Researcher: The binder covers a surface of strands, loops and helices on methylated-DNA--[protein]-cysteine S-methyltransferase from Streptococcus.

The target: MYYRQYYVSPIGRLSLVAGEEVLYGIWLKGQNHFQSGFKEEELADTSNPILEVTKKWLQAYFKGENPSPDDLPLAERGTAFQQRVWLALSEIPMGQIRTYGQIGKAISCQSAQAVGTAVSKNPWLILIPCHRVLPSSGHLGNYAAGEYAKRFLLRLEGLRFDKP

The starting minibinder: QERLEDIDEAEIRDLFLYFPKEAREEEIKDFREDYAGRPEQLAKVDRLEKAAEKLPNKYEEMLRRRAEARRRQ

Folding the sequences together gives this model.
């Protein structure tokens, strides 16, 4: 049984999906790959302990705190390559940036495009901080939840970007 | 169409403390669309909209504090 709740955030409605003991995803309503892997009929619109901890994590984050992601047990998802990319993303501290090339180097992958594709499929928005990855140009770049959300999250973390 | 839970007015007020004005306005519009045809929920939305005009903006204060912390480093 999978449980879903929506969280009201300054970037829009976040869909949170958990099983009995693990979090399966956090998505912005309308983003690319929204609720990937789930049919609506599989989702019970009710809370559980995992969703409640996730909401508290998000509340702390949006208040400008740096809550530890270790408090949230994540499901095993994705290919081995995707998991390596997402782990590398999770190591980027709040307020810091990496380029796709830097992520590639960290996991011994020369293809920034392959890294970017894996980044775009991250099922845990914000928690696995794909918003902290930029193209080497320094421009904001793409983000699964859109440019406004990426800019908002980075500004919240103390970073400012010029107009694209 | 999904059935939405009732609005927790107190919870939303707390969240709005950390929203910029534009995000508060956007969420109010979304609530009116989502809860159309449910007058008890729409009454909560009306109260939240009025409250949002007077709520403190902790979002801007948070940004200032973060900028100051970086300068101390």
């Amino acid at each position: 049984m999978y449980y879903r709740q929506y969280y009201v955030s300054p970037i829009g409605r976040l869909s949170l999906v958990a099983g009995e003991e693990v979090l399966y995803g956090i998505w912005l309503k309308g983003q690319n790959h929204f609720q990937s892997g789930f049919k609506e009929e599989e989702l019970a619109d009710t809370s559980n302990p995992i969703l409640e901890v996730t909401k508290k994590w998000l509340q702390a984050y949006f208040k400008g705190e740096n809550p530890s992601p270790d408090d949230l047990p994540l499901a095993e998802r994705g290919t081995a390559f995707q998991q390596r990319v997402w782990l590398a993303l999770s190591e980027i501290p709040m307020g810091q940036i990496r380029t796709y090339g830097q992520i590639g180097k960290a996991i011994s992958c020369q293809s920034a495009q392959a890294v970017g594709t894996a980044v775009s499929k991250n099922p845990w928005l914000i928690l696995i901080p794909c918003h902290r990855v930029l193209p080497s140009s320094g421009h904001l770049g793409n983000y699964a939840a859109g440019e406004y959300a990426k800019r908002f999250l980075l500004r919240l973390e103390g970073l400012r970007f010029d107009k694209p | 169409q999904e059935r939405l839970e009732d609005i927790d007015e107190a919870e939303i007020r707390d969240l709005f403390l950390y929203f910029p004005k534009e995000a508060r306005e956007e969420e109010i519009k979304d609530f009116r669309e989502d809860y159309a045809g449910r007058p008890e929920q729409l009454a909560k939305v009306d109260r939240l909209e009025k409250a949002a005009e007077k709520l403190p903006n902790k979002y801007e204060e948070m940004l200032r504090r973060r900028a100051e912390a970086r300068r101390r480093q």

Modeller: Every structure and outcome here comes from computation, with nothing measured at the bench. Each step changes the parent, meaning the best binder so far.

Researcher: Is M62→I an upgrade or a downgrade?

Modeller: A predicted upgrade, so it stays. In helix 4, methionine lies against target G64 and L156. Isoleucine keeps L156 and trades G64 for K63, while binder Y59 also reaches L156. A shorter, branched side chain may fit this patch more snugly.

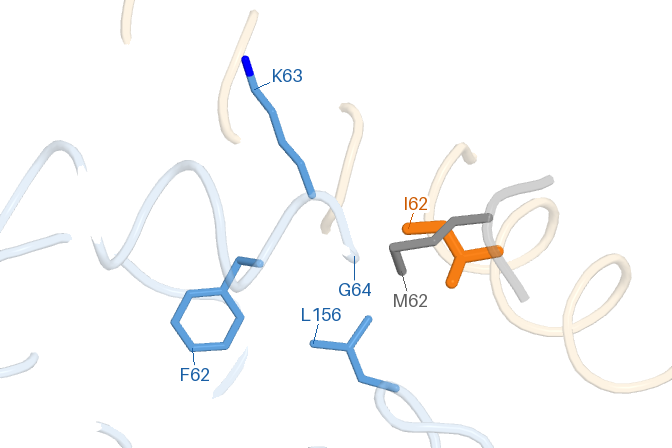
M62→I beside target K63, G64 and L156, with the old side chain gray, the new one orange and target residues blue. In every panel, a dashed line is a polar contact in that particular model; the description keeps to bonds found in a majority of the models.

Researcher: I'm considering ordering I12→W. Does it bind better or worse than the parent?

Modeller: Much worse, by prediction. I12, in helix 1, only grazes target V8, and with tryptophan no reliable complex emerges. The large ring probably lacks room.

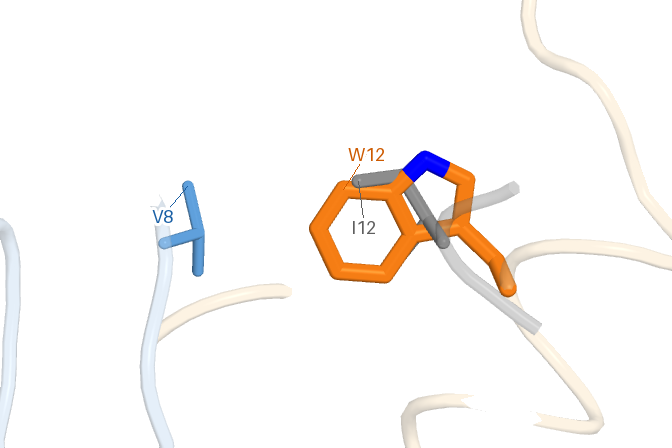
I12→W beside target V8.

Researcher: Which way do L15→V, F19→L, E27→D and D30→A move binding?

Modeller: Sharply downward, with no dependable pose predicted. In the parent, binder loop residue F19 covers target V8, S9 and P10, and E27 forms a salt bridge with target R13. L15 and D30 make only faint contact. Shrinking F19 or E27 could be costly, but their effects are inseparable here.

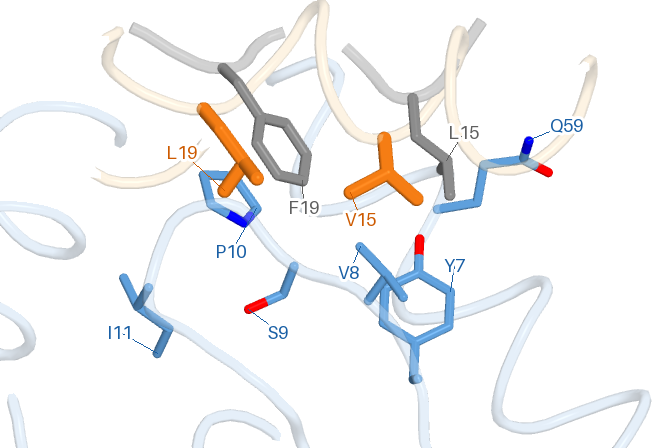
F19→L and L15→V on the parent's pose, near target Y7, V8, S9, P10 and Q59.

Researcher: Would it bind better or worse after E5→Q, L15→N and A67→F?

Modeller: Better, the model says, and all three carry forward. Binder residue 5 trades a hydrogen bond to target Q5 for one to the Y6 backbone. Where leucine merely brushes the target, N15 hydrogen-bonds to Y7, Q59 and the V8 backbone. F67, in helix 4, reaches target R155, G158, L159 and R160, where alanine has no lasting contact. Any of these might contribute.

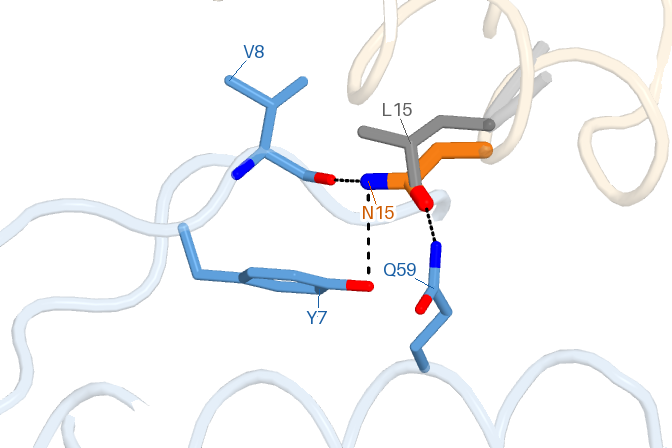
L15→N among target Y7, V8 and Q59.

Researcher: With N15→L, Y18→W, F19→E and F31→Y, would it hold on more firmly?

Modeller: No, far less firmly in the prediction, which finds no convincing placement. Leucine cannot make N15's hydrogen bonds, and glutamate puts charge where F19's ring sits. Y18, against target F62 and K63, and F31, against target R13, both grow. The blame could be shared.

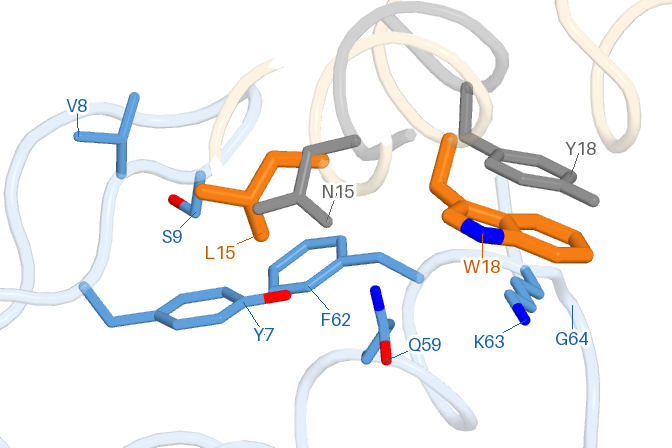
Y18→W and N15→L on the parent's pose, near target Y7, Q59, F62 and K63.

Researcher: How would a binder carrying P20→M, R66→V and R70→L fare?

Modeller: Likely far worse, as its modelled position becomes uncertain. P20 rests on target F152. In helix 4, R66 hydrogen-bonds to the target backbone at G64 and L156, and R70 at G95 and G158. Valine and leucine side chains cannot donate such bonds, and losing proline may also loosen the binder's loop.

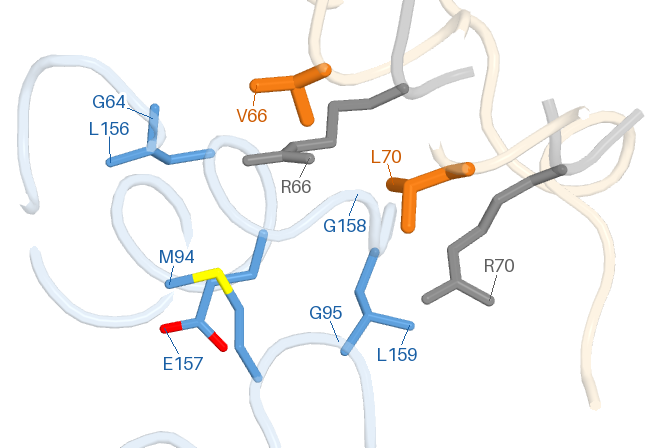
R66→V and R70→L on the parent's pose, near target G64, G95, L156 and G158.

Researcher: Are D14→Y and E27→T together an upgrade or a downgrade?

Modeller: A computed upgrade, and both are kept. In helix 1, aspartate hardly reaches target Q59, whereas tyrosine lies against it and hydrogen-bonds to target K63. T27, in helix 2, gives up the R13 salt bridge and only skims target V8. That bridge seems dispensable, at least alongside Y14.

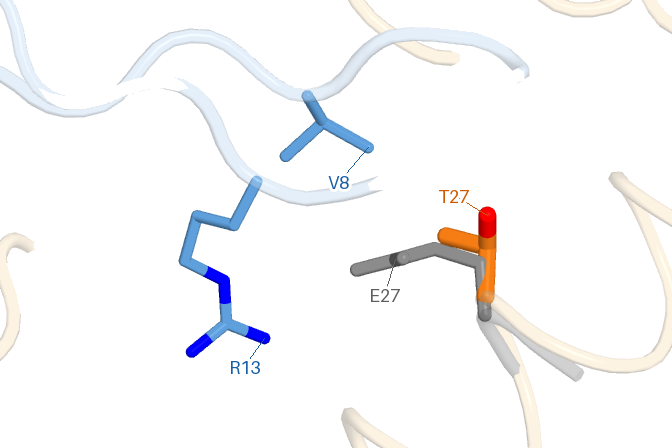
E27→T near target V8 and R13.

Researcher: If I order I12→V, should I expect better or worse binding?

Modeller: Neither; predicted binding is about the same, so the parent stands. Both side chains touch target V8, suggesting that isoleucine's extra carbon adds little.

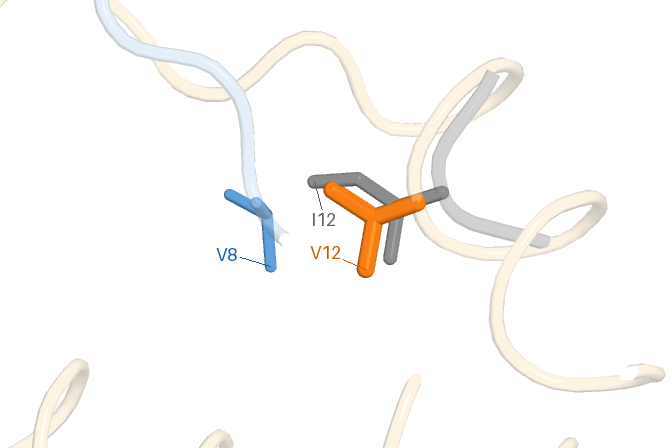
I12→V beside target V8.

Researcher: In what direction do E2→Y, N15→M and F19→K take binding?

Modeller: Steeply downward in the model, with no trustworthy pose. Near the binder's N-terminus, tyrosine cannot reproduce E2's salt bridge with target K29. Methionine lacks N15's hydrogen-bonding amide, and lysine replaces F19's ring with a charged chain. No single culprit is isolated.

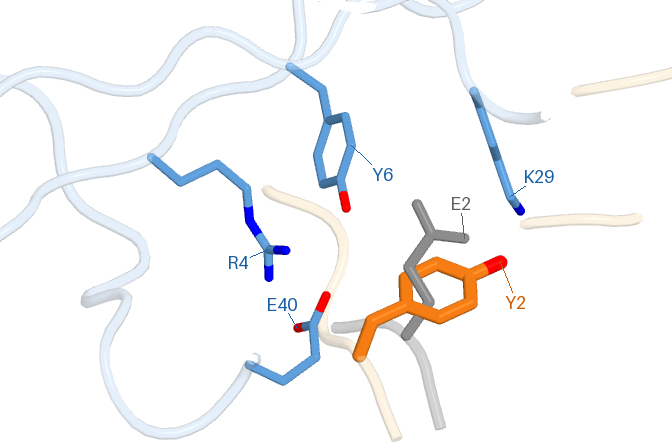
E2→Y on the parent's pose, near target Y6, K29 and E40.

Researcher: Better or worse after N15→V, Y18→L and R66→S?

Modeller: Worse, as modelled. V15 loses the hydrogen bonds to target Y7 and Q59, while L18 still meets target K63. S66 keeps a bond to the target's L156 backbone but falls short of G64, E157 and G158. The lost polar contacts are a plausible cause.

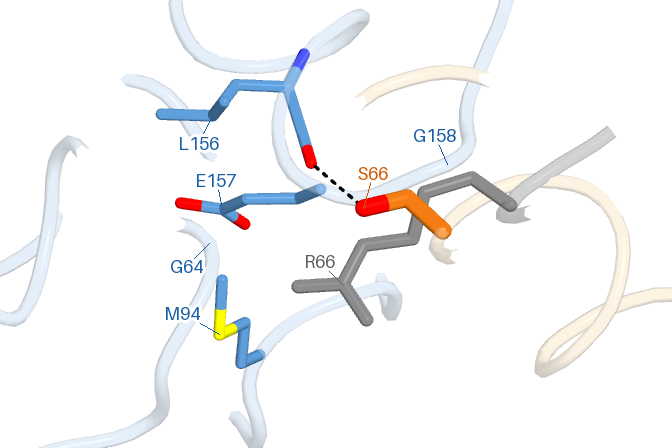
R66→S near target G64, L156, E157 and G158.

Researcher: Would F19→V, D30→E, F31→H and R66→P give a firmer hold?

Modeller: No, a much weaker one is predicted. Of F19's target partners, V19 retains only P10. P66 loses steady contact and may distort helix 4. E30 gains a salt bridge with target R13, and residue 31 moves from target V8 to R13, apparently without compensating.

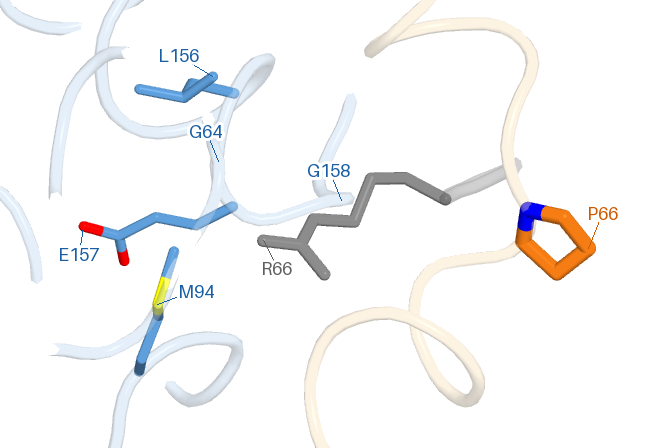
R66→P near target G64, L156 and G158.

Researcher: How would E11→N with N15→S compare with the parent?

Modeller: Likely worse, and the modelled pose shifts. Binder residue 11 moves from target Y7 to V8, and S15 has no persistent contact, although binder Y14 picks up Y7. Serine is polar but may be too short to link target Y7 and Q59.

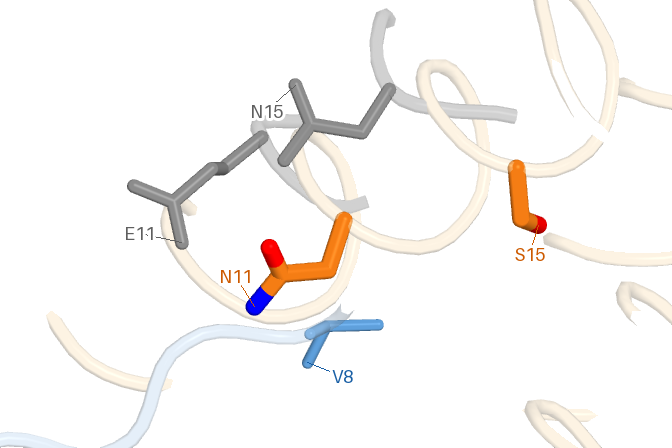
N15→S and E11→N near target V8, with the old binder laid onto the new pose.

Researcher: Upgrade or downgrade for I12→V, L17→Q, E26→Q and E68→G?

Modeller: A predicted upgrade, making this the new parent. V12 still touches target V8, and that change alone makes little difference. The other three positions have no stable target contact before or after. The binder's N-terminus rearranges, with E2 leaving target K29 for F34 and R3 gaining a backbone hydrogen bond with target Y6, but the contacts don't clearly explain the gain.

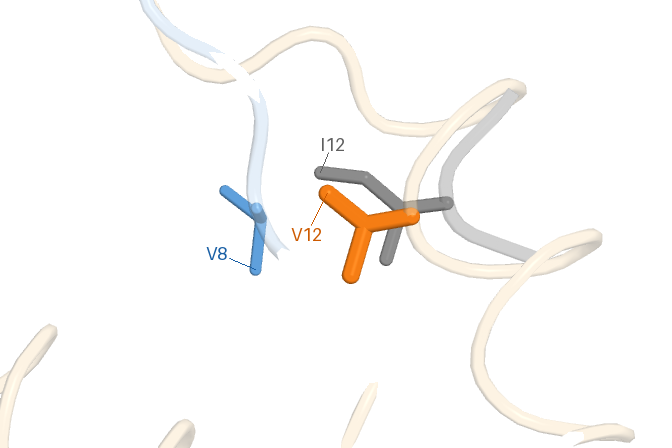
I12→V next to target V8.

Researcher: Suppose I order N15→P. Does it bind better or worse?

Modeller: Worse; predicted binding drops. The hydrogen bonds to target Y7 and Q59 give way to glancing contact. This lone change supports asparagine here, though proline may also disturb helix 1.

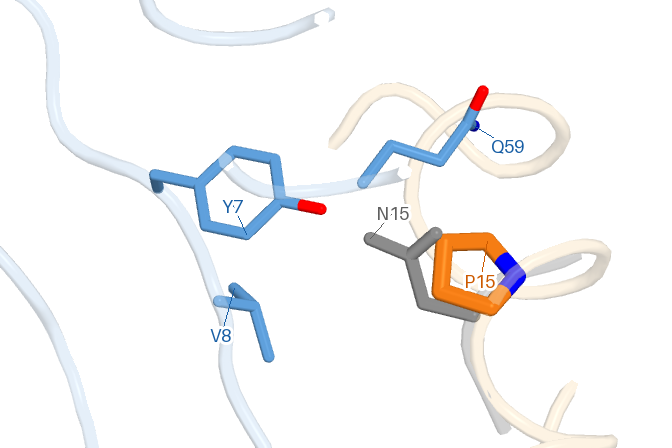
N15→P among target Y7, V8 and Q59.

Researcher: Where do R3→Q, Q5→R, Y14→R and Y59→A move binding?

Modeller: Far downward, by computation. Q3 loses arginine's salt bridges with target E40 and D45. Binder R5 loses glutamine's hydrogen bonds to target R4, Y6 and D45. R14 scarcely meets target Q59 and drops the K63 bond, while A59 no longer reaches target F152. The damage is probably spread out.

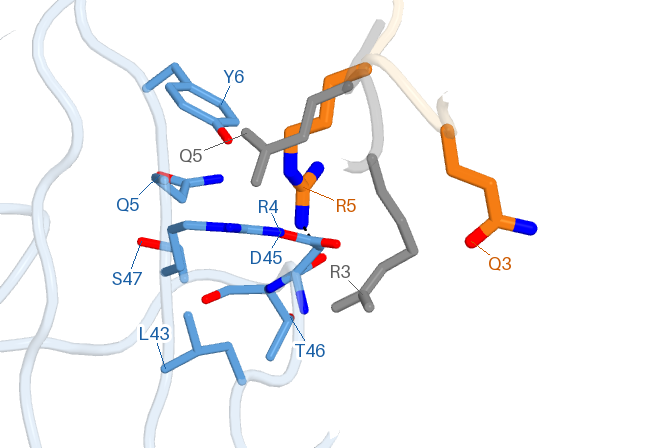
Q5→R and R3→Q near target R4, Q5, Y6 and D45.

Researcher: Would it bind better or worse after F19→E, L63→M and R66→F?

Modeller: Far worse, it seems, with no credible complex predicted. Glutamate again brings charge to the target's V8 to P10 stretch, and phenylalanine cannot make R66's hydrogen bonds. L63, against target R155, changes more mildly, though its share is unknown.

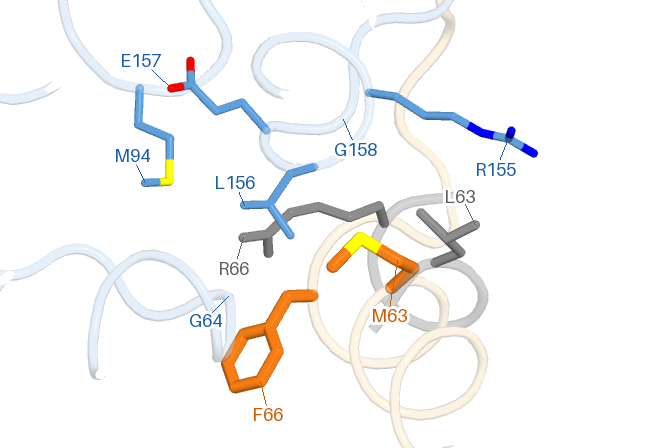
R66→F and L63→M on the parent's pose, near target G64, R155 and L156.

Researcher: With E11→D, F19→L and D34→T, is the hold firmer?

Modeller: No, it is predicted to be far weaker, and the pose is unresolved. E11, against target Y7, is shortened, and threonine cannot keep D34's salt bridge with target K29. Leucine remains hydrophobic but may not cover target V8, S9 and P10 as F19's ring does.

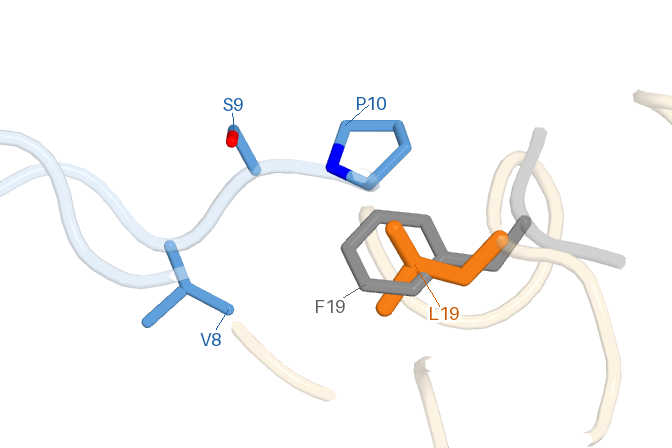
F19→L near target V8, S9 and P10.

Researcher: Which design comes out on top?

Modeller: The one from step 13, with a confidently modelled interface and far better predicted binding than the start. It carries E5→Q, I12→V, D14→Y, L15→N, L17→Q, E26→Q, E27→T, M62→I, A67→F and E68→G.

Its sequence: QERLQDIDEAEVRYNFQYFPKEAREQTIKDFREDYAGRPEQLAKVDRLEKAAEKLPNKYEEILRRRFGARRRQ

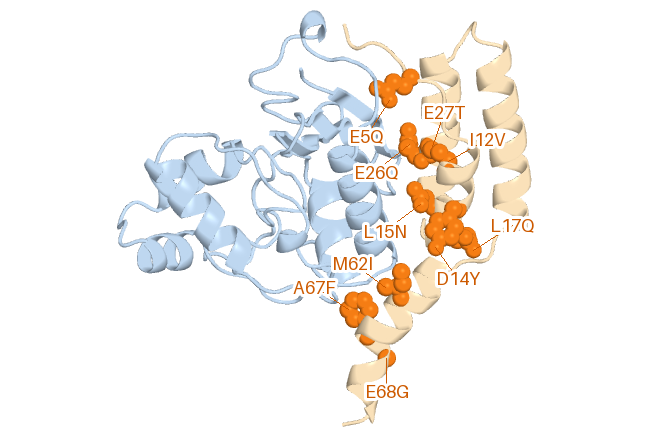
The whole final complex, with the target pale blue, the binder pale orange and side chains that differ from the start as orange spheres.

Researcher: What does this target want from a binder?

Modeller: The predictions favor asparagine at binder position 15, linking target Y7 and Q59, phenylalanine at 19 over target V8 to P10, and arginine at 66 bonding to the target backbone at G64 and L156. Every variant replacing one of these fares worse, though F19 and R66 never change alone.

They also favor isoleucine at 62 against target L156, and valine or isoleucine at 12 beside target V8. With support only from grouped changes, they favor aromatic rings at 14, 59 and 67, against target Q59, F152 and R155 respectively, and polar partners at 3 and 5 for the region around target D45. They argue against tryptophan at 12, proline at 15, charged or smaller residues at 19, and giving up arginine's reach and hydrogen bonds at 66.